An aspartate just past the end of an alanine-rich helix is the most distinctive residue of this site on a DUF6036 domain-containing protein from Thermoleophilia. The binder is a nanobody (VHH) of 117 residues. The structures and binding changes described here are computed predictions, not experimental observations.

Target sequence: MTPQAEDPDARRPPDVERIFATLAAHDVDYVVVGGLAVQTHGHMRTTFDIDIYPRPTPDNLGRLADALRALEARALNPGSEEIDISAAMLPRATLWQFDSRDGAIDVLHDAPGAPPYEELRAGALVIQLGGLEIAIAGRDDLISMKRAGARPVDLDDLAVLTEPPPPDN

Starting binder sequence: DVQLVESGGGVVQPGGSLRLSCVASGYTFDDYFIGWYRQAPGKEREKVAHIDPRGRPVYADSAKGRFTISRDESKNTVYLQMNSLRPEDTAAYYCRALSLPELWFYWGQGTLVTVSS

The predicted pose of the binder on its target:
Amino acid sequence: MTPQAEDPDARRPPDVERIFATLAAHDVDYVVVGGLAVQTHGHMRTTFDIDIYPRPTPDNLGRLADALRALEARALNPGSEEIDISAAMLPRATLWQFDSRDGAIDVLHDAPGAPPYEELRAGALVIQLGGLEIAIAGRDDLISMKRAGARPVDLDDLAVLTEPPPPDN
Amino acid sequence: DVQLVESGGGVVQPGGSLRLSCVASGYTFDDYFIGWYRQAPGKEREKVAHIDPRGRPVYADSAKGRFTISRDESKNTVYLQMNSLRPEDTAAYYCRALSLPELWFYWGQGTLVTVSS
Repeated sequence: MTPQAEDPDARRPPDVERIFATLAAHDVDYVVVGGLAVQTHGHMRTTFDIDIYPRPTPDNLGRLADALRALEARALNPGSEEIDISAAMLPRATLWQFDSRDGAIDVLHDAPGAPPYEELRAGALVIQLGGLEIAIAGRDDLISMKRAGARPVDLDDLAVLTEPPPPDN
Repeated sequence: DVQLVESGGGVVQPGGSLRLSCVASGYTFDDYFIGWYRQAPGKEREKVAHIDPRGRPVYADSAKGRFTISRDESKNTVYLQMNSLRPEDTAAYYCRALSLPELWFYWGQGTLVTVSS
């Protein structure tokens, strides 16, 4: 599996607990998507990627920007190496790839295949991590996003994970 | 268990200052996000400020420039210095801690701040 780490400056594997604690401490509203969400629906655990879809309101994106700055996050997107993280910056790309003190975080905005945030959140599965409630994208929404190809790894997730049954009658 | 006790609330005139204290028991600050929330009558609870485990302060927009959060590790205490107080700062102020080892929120009982002429 090579698509997630093609950059020579490949990001560190995430410290899941510290990242989620930081987001919770900053009162960020978000839904977990990507590989971790797929694993949760298949009842498998991984620490490879944390992909989040935040509520796209200016106030919430401001709180997310504060959380990302607290994590000392740096955007790896081309041409963004010195851009300050802000509520105004986050909507300017459908995918921001960050490296941080606690590992890699990807942030999505207006991603293909995703419903409006409130529908994504309403369909989410809530799991417990200690005393934290973590919203995980629902199976149908996750499949829709993966099929739309929001990121290069999405096709791999559809093929490898057991969330959709393989067509092998 | 973790206990948080707030103090320092009271009645003050507009433009005045107050210093809130939150005494924490049973832990070290390196393991916690600790901060202040407030709730005015009829309003939802909102963040004011917090200090992360590395000692970095974070402020809500309503607090920037007027409030300062700090900690004194020798006293296990987090302070909120509130300057240039306005009537809209009237609220119950609550200390909240998020424990990194437990991933659990703890709340204090609250202290009342009233800003009135």

Numbering runs sequentially along each chain, with no antibody scheme applied. The aspartate is target D27, and the helix carries A21, T22, A24, A25 and H26. Nearby, target residues L129 to L132 form a turn between strands. Every edit is to the binder and is made on the incumbent, the best design so far, which at first is the starting sequence.

## Variant 1: L98->F

Binder L98, in CDR3, rests on target A21 and A25. L98->F is predicted to bind far more weakly than the incumbent. The variant has no reliable pose, so its contacts cannot be read. Alanines let a partner come very close to the helix, and a rigid ring probably does not fit the space that leucine fills.

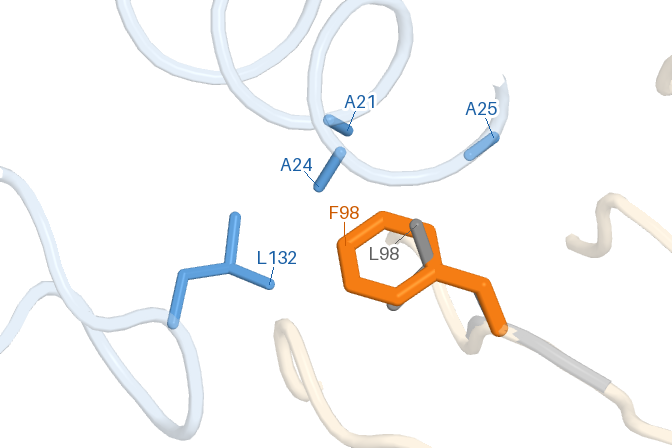
L98->F overlaid on the earlier design's pose near target A21, A24, A25 and L132, with the old side chain gray, the new one orange and target residues blue. The close-ups each come from a single predicted structure, whose polar contacts are dashed; a bond that most other predictions lack is treated as absent in the text.

## Variant 2: E102->T

Binder E102, in CDR3, only grazes target G130 and G131. With E102->T, binding is expected to increase relative to the incumbent, and the edit is carried forward.

T102 makes a backbone-to-backbone hydrogen bond with target G131, while binder W104 loses its contact with G130. Since the new bond uses the main chain, the short, branched threonine may help by settling the loop against the target's turn.

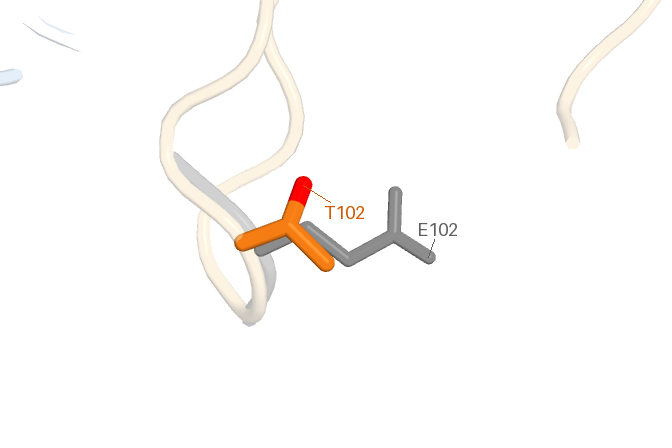
E102->T, with no target residue near enough to be drawn.

## Variant 3: R54->K/L98->S

Binder R54, in CDR2, lies against target R101, close to the positive charges of both R101 and R18. L98 covers target A21 and A25. After R54->K/L98->S, the modelled binder shows a large loss in affinity relative to the incumbent.

No dependable pose emerges. Lysine leaves the like charges unresolved, and serine gives up the nonpolar cover over the alanines, but the two effects cannot be separated.

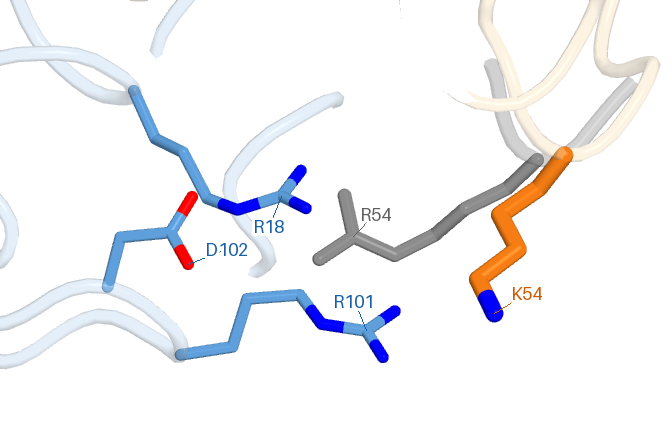
R54->K overlaid on the earlier design's pose, beside target R18, R101 and D102.

## Variant 4: L98->I/T102->H

Binder L98 sits on target A21 and A25, and T102 bonds through its backbone to target G131. Against the incumbent, L98->I/T102->H is computed to be a much weaker binder.

The model cannot place it with confidence. Isoleucine moves a branch next to the backbone, and histidine adds a ring beside the target's turn. Either could disturb CDR3, and this variant does not say which.

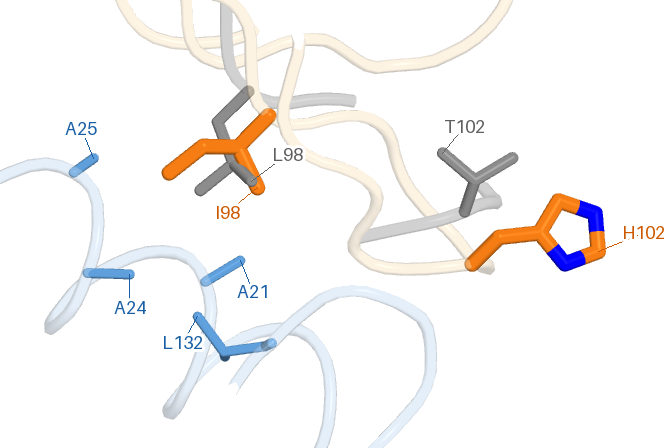
The L98->I/T102->H variant, with target A21, A24, A25 and L132.

## Variant 5: F33->H

Binder F33, in CDR1, lies across target A21, T22 and A25. Once F33->H is made, binding is expected to fall far below that of the incumbent, and the pose becomes uncertain. Histidine keeps a ring but is smaller and more polar, which probably makes it a poor cover for a patch made largely of methyl groups.

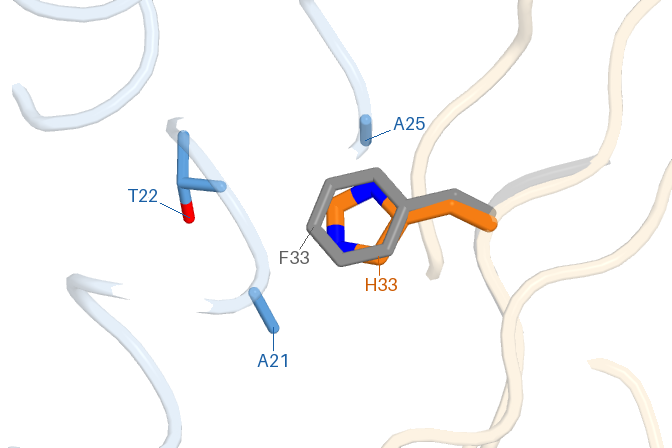
F33->H overlaid on the earlier design's pose, next to target A21, T22 and A25.

## Variant 6: R96->S

Binder R96, at the base of CDR3, forms a salt bridge with target D27 and a hydrogen bond to the backbone of A25. After R96->S, the prediction is a steep loss in affinity relative to the incumbent, with no settled pose. Serine is uncharged and presumably too short to reach either partner.

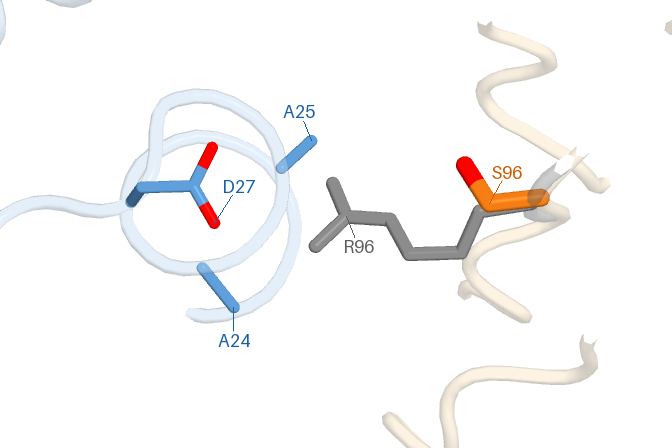
R96->S overlaid on the earlier design's pose, near target A24, A25 and D27.

## Variant 7: R56->M/T102->R

Binder R56, in CDR2, forms a salt bridge with target E72 in the starting design, but in the incumbent it only brushes A70 and E72. T102 has its backbone bond to target G131. Predicted binding for R56->M/T102->R is far weaker than for the incumbent.

There is no trustworthy pose to inspect. R56 has little contact to lose, which casts some suspicion on the long, charged side chain at 102, although neither edit is tested alone.

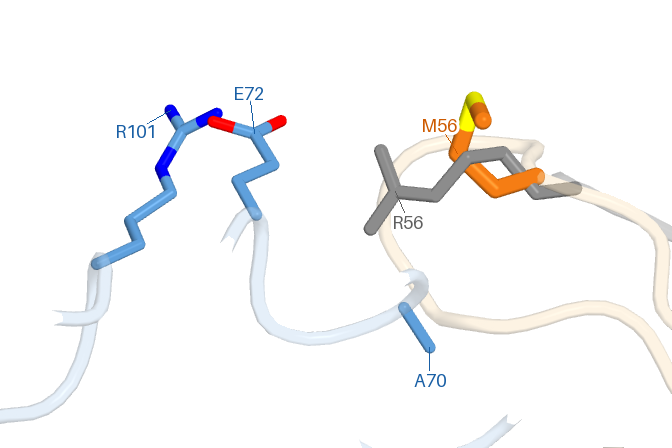
R56->M, with target A70, E72 and R101.

## Variant 8: T102->P

Here the only edit is at binder T102, the backbone partner of target G131. With T102->P, binding is expected to drop sharply from the incumbent's level, and no convincing pose is found. Proline has no amide hydrogen and restricts the main chain, so it may prevent the loop shape needed to pair with the target's turn.

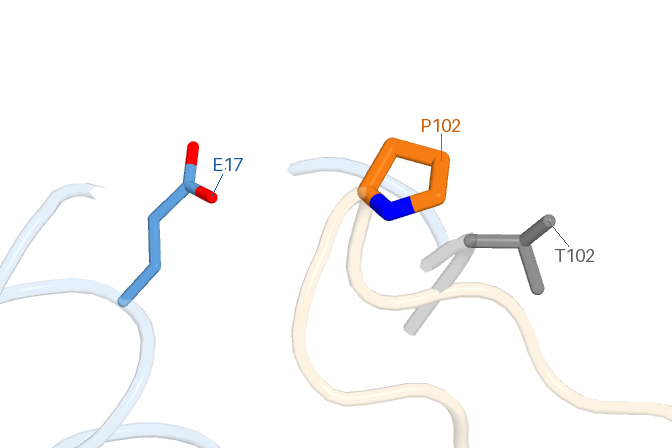
T102->P, with target E17.

## Variant 9: F105->Q

Binder F105, in CDR3, packs against target A24 and L132, spanning the helix and the neighbouring strand. F105->Q brings a large computed loss in affinity relative to the incumbent and leaves the pose undetermined. Both partners are nonpolar, so a flexible amide is probably a poor substitute for the broad face of a phenyl ring.

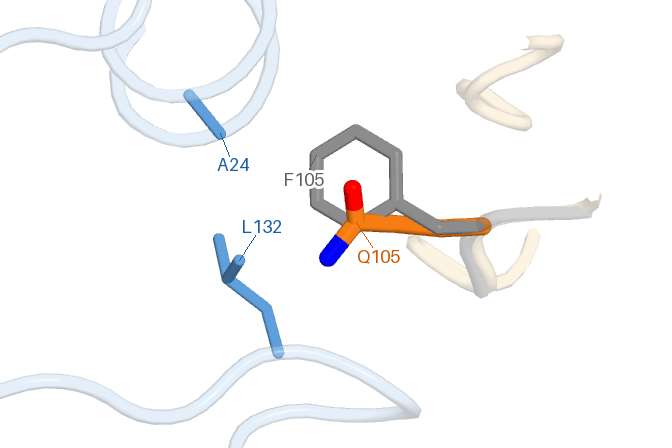
F105->Q, with target A24 and L132.

## Variant 10: L103->N

Binder L103, in CDR3, nestles against target E17, L129, G130 and L132, and its backbone hydrogen-bonds with those of G131 and L132. Compared with the incumbent, L103->N is predicted to bind much more weakly.

The model offers no firm placement. Asparagine could in principle make the same backbone bonds, which suggests that leucine's hydrophobic packing is what holds this stretch in position.

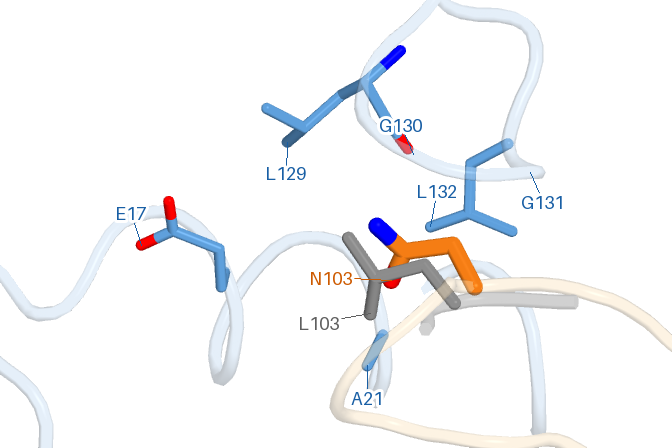
L103->N overlaid on the earlier design's pose, among target E17, A21, L129, G130, G131 and L132.

## Variant 11: R56->I/W104->R

Binder R56 makes only glancing contact with target A70 and E72, while W104, in CDR3, leans on target G131. With R56->I/W104->R, binding is expected to rise above that of the incumbent, and both edits are carried forward.

I56 has no persistent target contact, and R104 leans on G131 as the tryptophan did. Evidently neither old side chain is essential, but the contacts do not explain the gain, and neither edit can be credited alone.

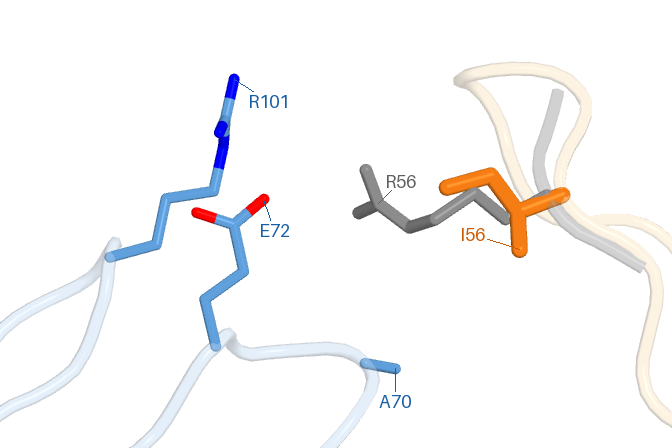
R56->I, with target A70, E72 and R101.

## Variant 12: V58->S

Binder V58, in CDR2, packs against target H26. After V58->S, predicted affinity is about level with the incumbent, which stays in place.

S58 only skims H26. Elsewhere, binder H50 gains contact with target A25, and binder L100 with target R18. Framework residue K47 loses its salt bridge with target D27 and its hydrogen bond to the A25 backbone. The gains may offset the losses, or these contacts may simply matter less than the central ones.

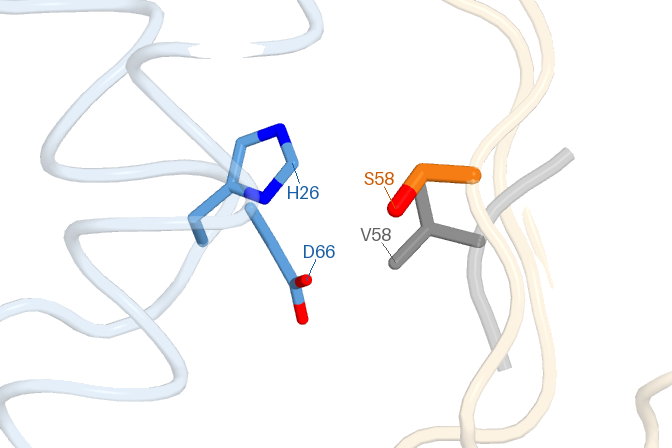
V58->S, with target H26 and D66.

## Variant 13: F33->V

Binder F33 still covers target A21, T22 and A25. F33->V is modelled as a far weaker binder than the incumbent, without a credible pose. Valine is nonpolar but short. Taken with the histidine result, this suggests that the position needs both size and hydrophobicity.

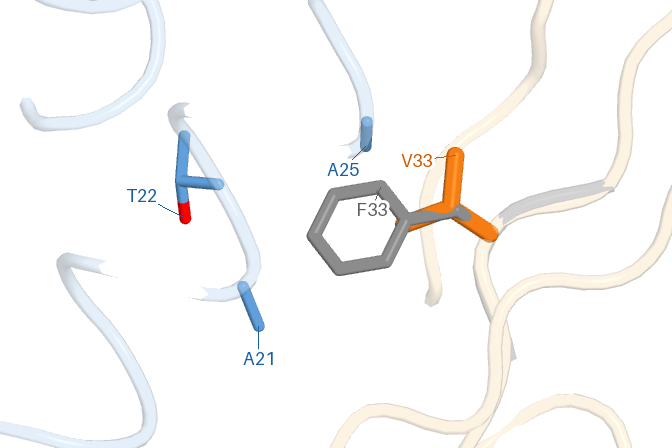
F33->V overlaid on the earlier design's pose, next to target A21, T22 and A25.

## Variant 14: R96->K

Binder R96 engages both target D27 and the backbone of A25. Once R96->K is made, binding is expected to decrease greatly relative to the incumbent, and the pose is again unresolved.

Lysine keeps the positive charge, so charge alone appears insufficient. Arginine's flat guanidinium group can donate hydrogen bonds in several directions, probably serving the carboxylate and the helix end together as neither lysine nor serine can.

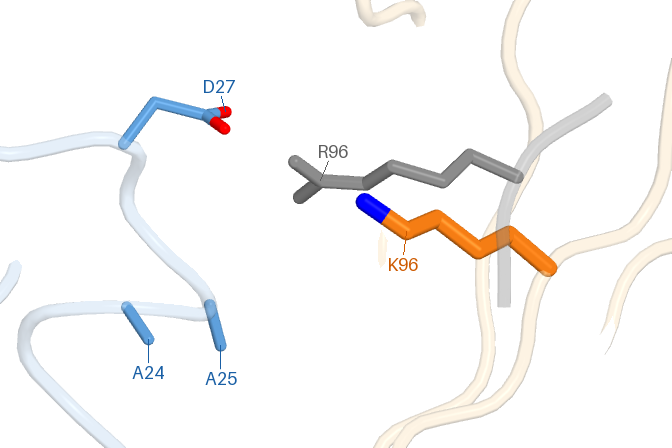
R96->K overlaid on the earlier design's pose, near target A24, A25 and D27.

## Variant 15: P57->T

Binder P57, in CDR2, has no lasting contact with the target. After P57->T, the binder shows a predicted gain in affinity over the incumbent, and the edit is carried forward.

T57 makes no lasting contact either, but its neighbours gain some. Binder H50 now packs on target A25, binder I56 reaches target A70, and binder R54 forms a salt bridge with target D102. Removing proline's constraint plausibly lets CDR2 settle closer to the target.

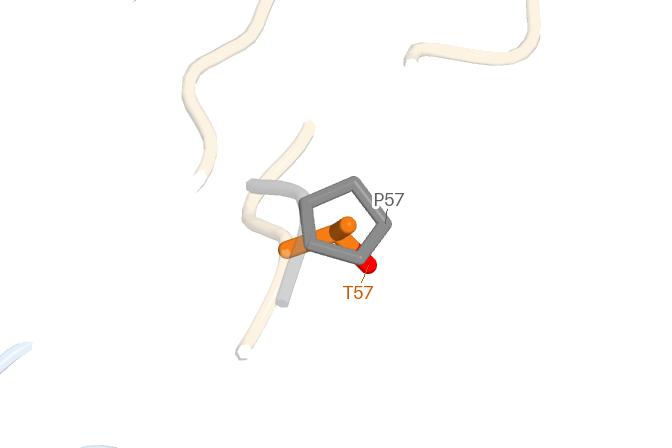
P57->T, with no target residue close enough to appear.

## Variant 16: L98->I

Binder L98 again starts out on target A21 and A25. On its own, L98->I is predicted to bind far more weakly than the incumbent.

I98 contacts A24 and A25 instead of A21 and A25, and binder F105 loses its contact with A24. The isomer seems to shift along the helix and intrude on its neighbour. With the phenylalanine result, this points to a need for leucine's particular shape. The same edit could account for variant 4, so the effect of histidine at 102 remains open.

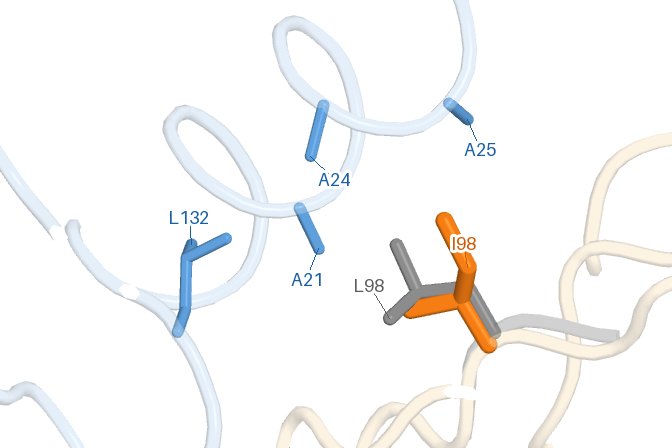
L98->I, with target A21, A24, A25 and L132.

## What the target wants

The best design carries R56->I/P57->T/E102->T/W104->R. It has a confidently modelled interface and is predicted to bind far better than the starting design.

Final binder sequence: DVQLVESGGGVVQPGGSLRLSCVASGYTFDDYFIGWYRQAPGKEREKVAHIDPRGITVYADSAKGRFTISRDESKNTVYLQMNSLRPEDTAAYYCRALSLPTLRFYWGQGTLVTVSS

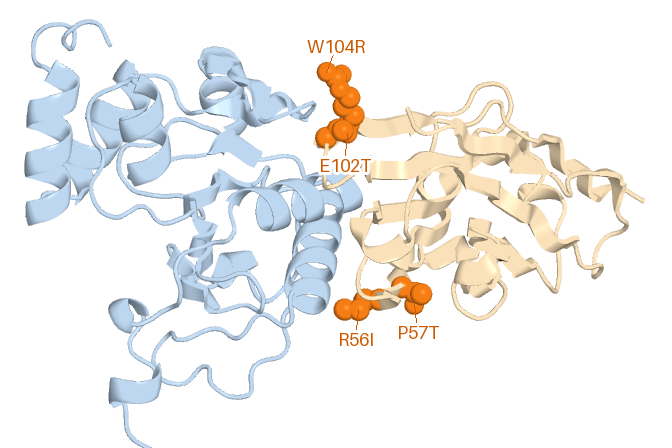
The final complex, with the target pale blue, the binder pale orange and the side chains that differ from the start as orange spheres.

The predictions favor close-fitting nonpolar cover for the target's helix and the adjoining strands. On the binder, that means phenylalanine at 33 over A21, T22 and A25, leucine at 98 over A21 and A25, leucine at 103 against L129 and L132, and phenylalanine at 105 across A24 and L132. For target D27 and the A25 backbone, they favor arginine at 96. Binder Y37 and K47 also engage D27, though neither is edited here.

Around this core, the predictions favor backbone pairing with the target's turn at G131, with threonine at binder 102, and threonine over proline at 57 to position CDR2. Isoleucine at 56 and arginine at 104 are favored as a pair, and position 58 tolerates serine.

They disfavor polar replacements at 33, 103 and 105, proline at 102, and a smaller side chain at 33. Even conservative swaps, such as isoleucine at 98 or lysine at 96, are predicted to cost a great deal of binding.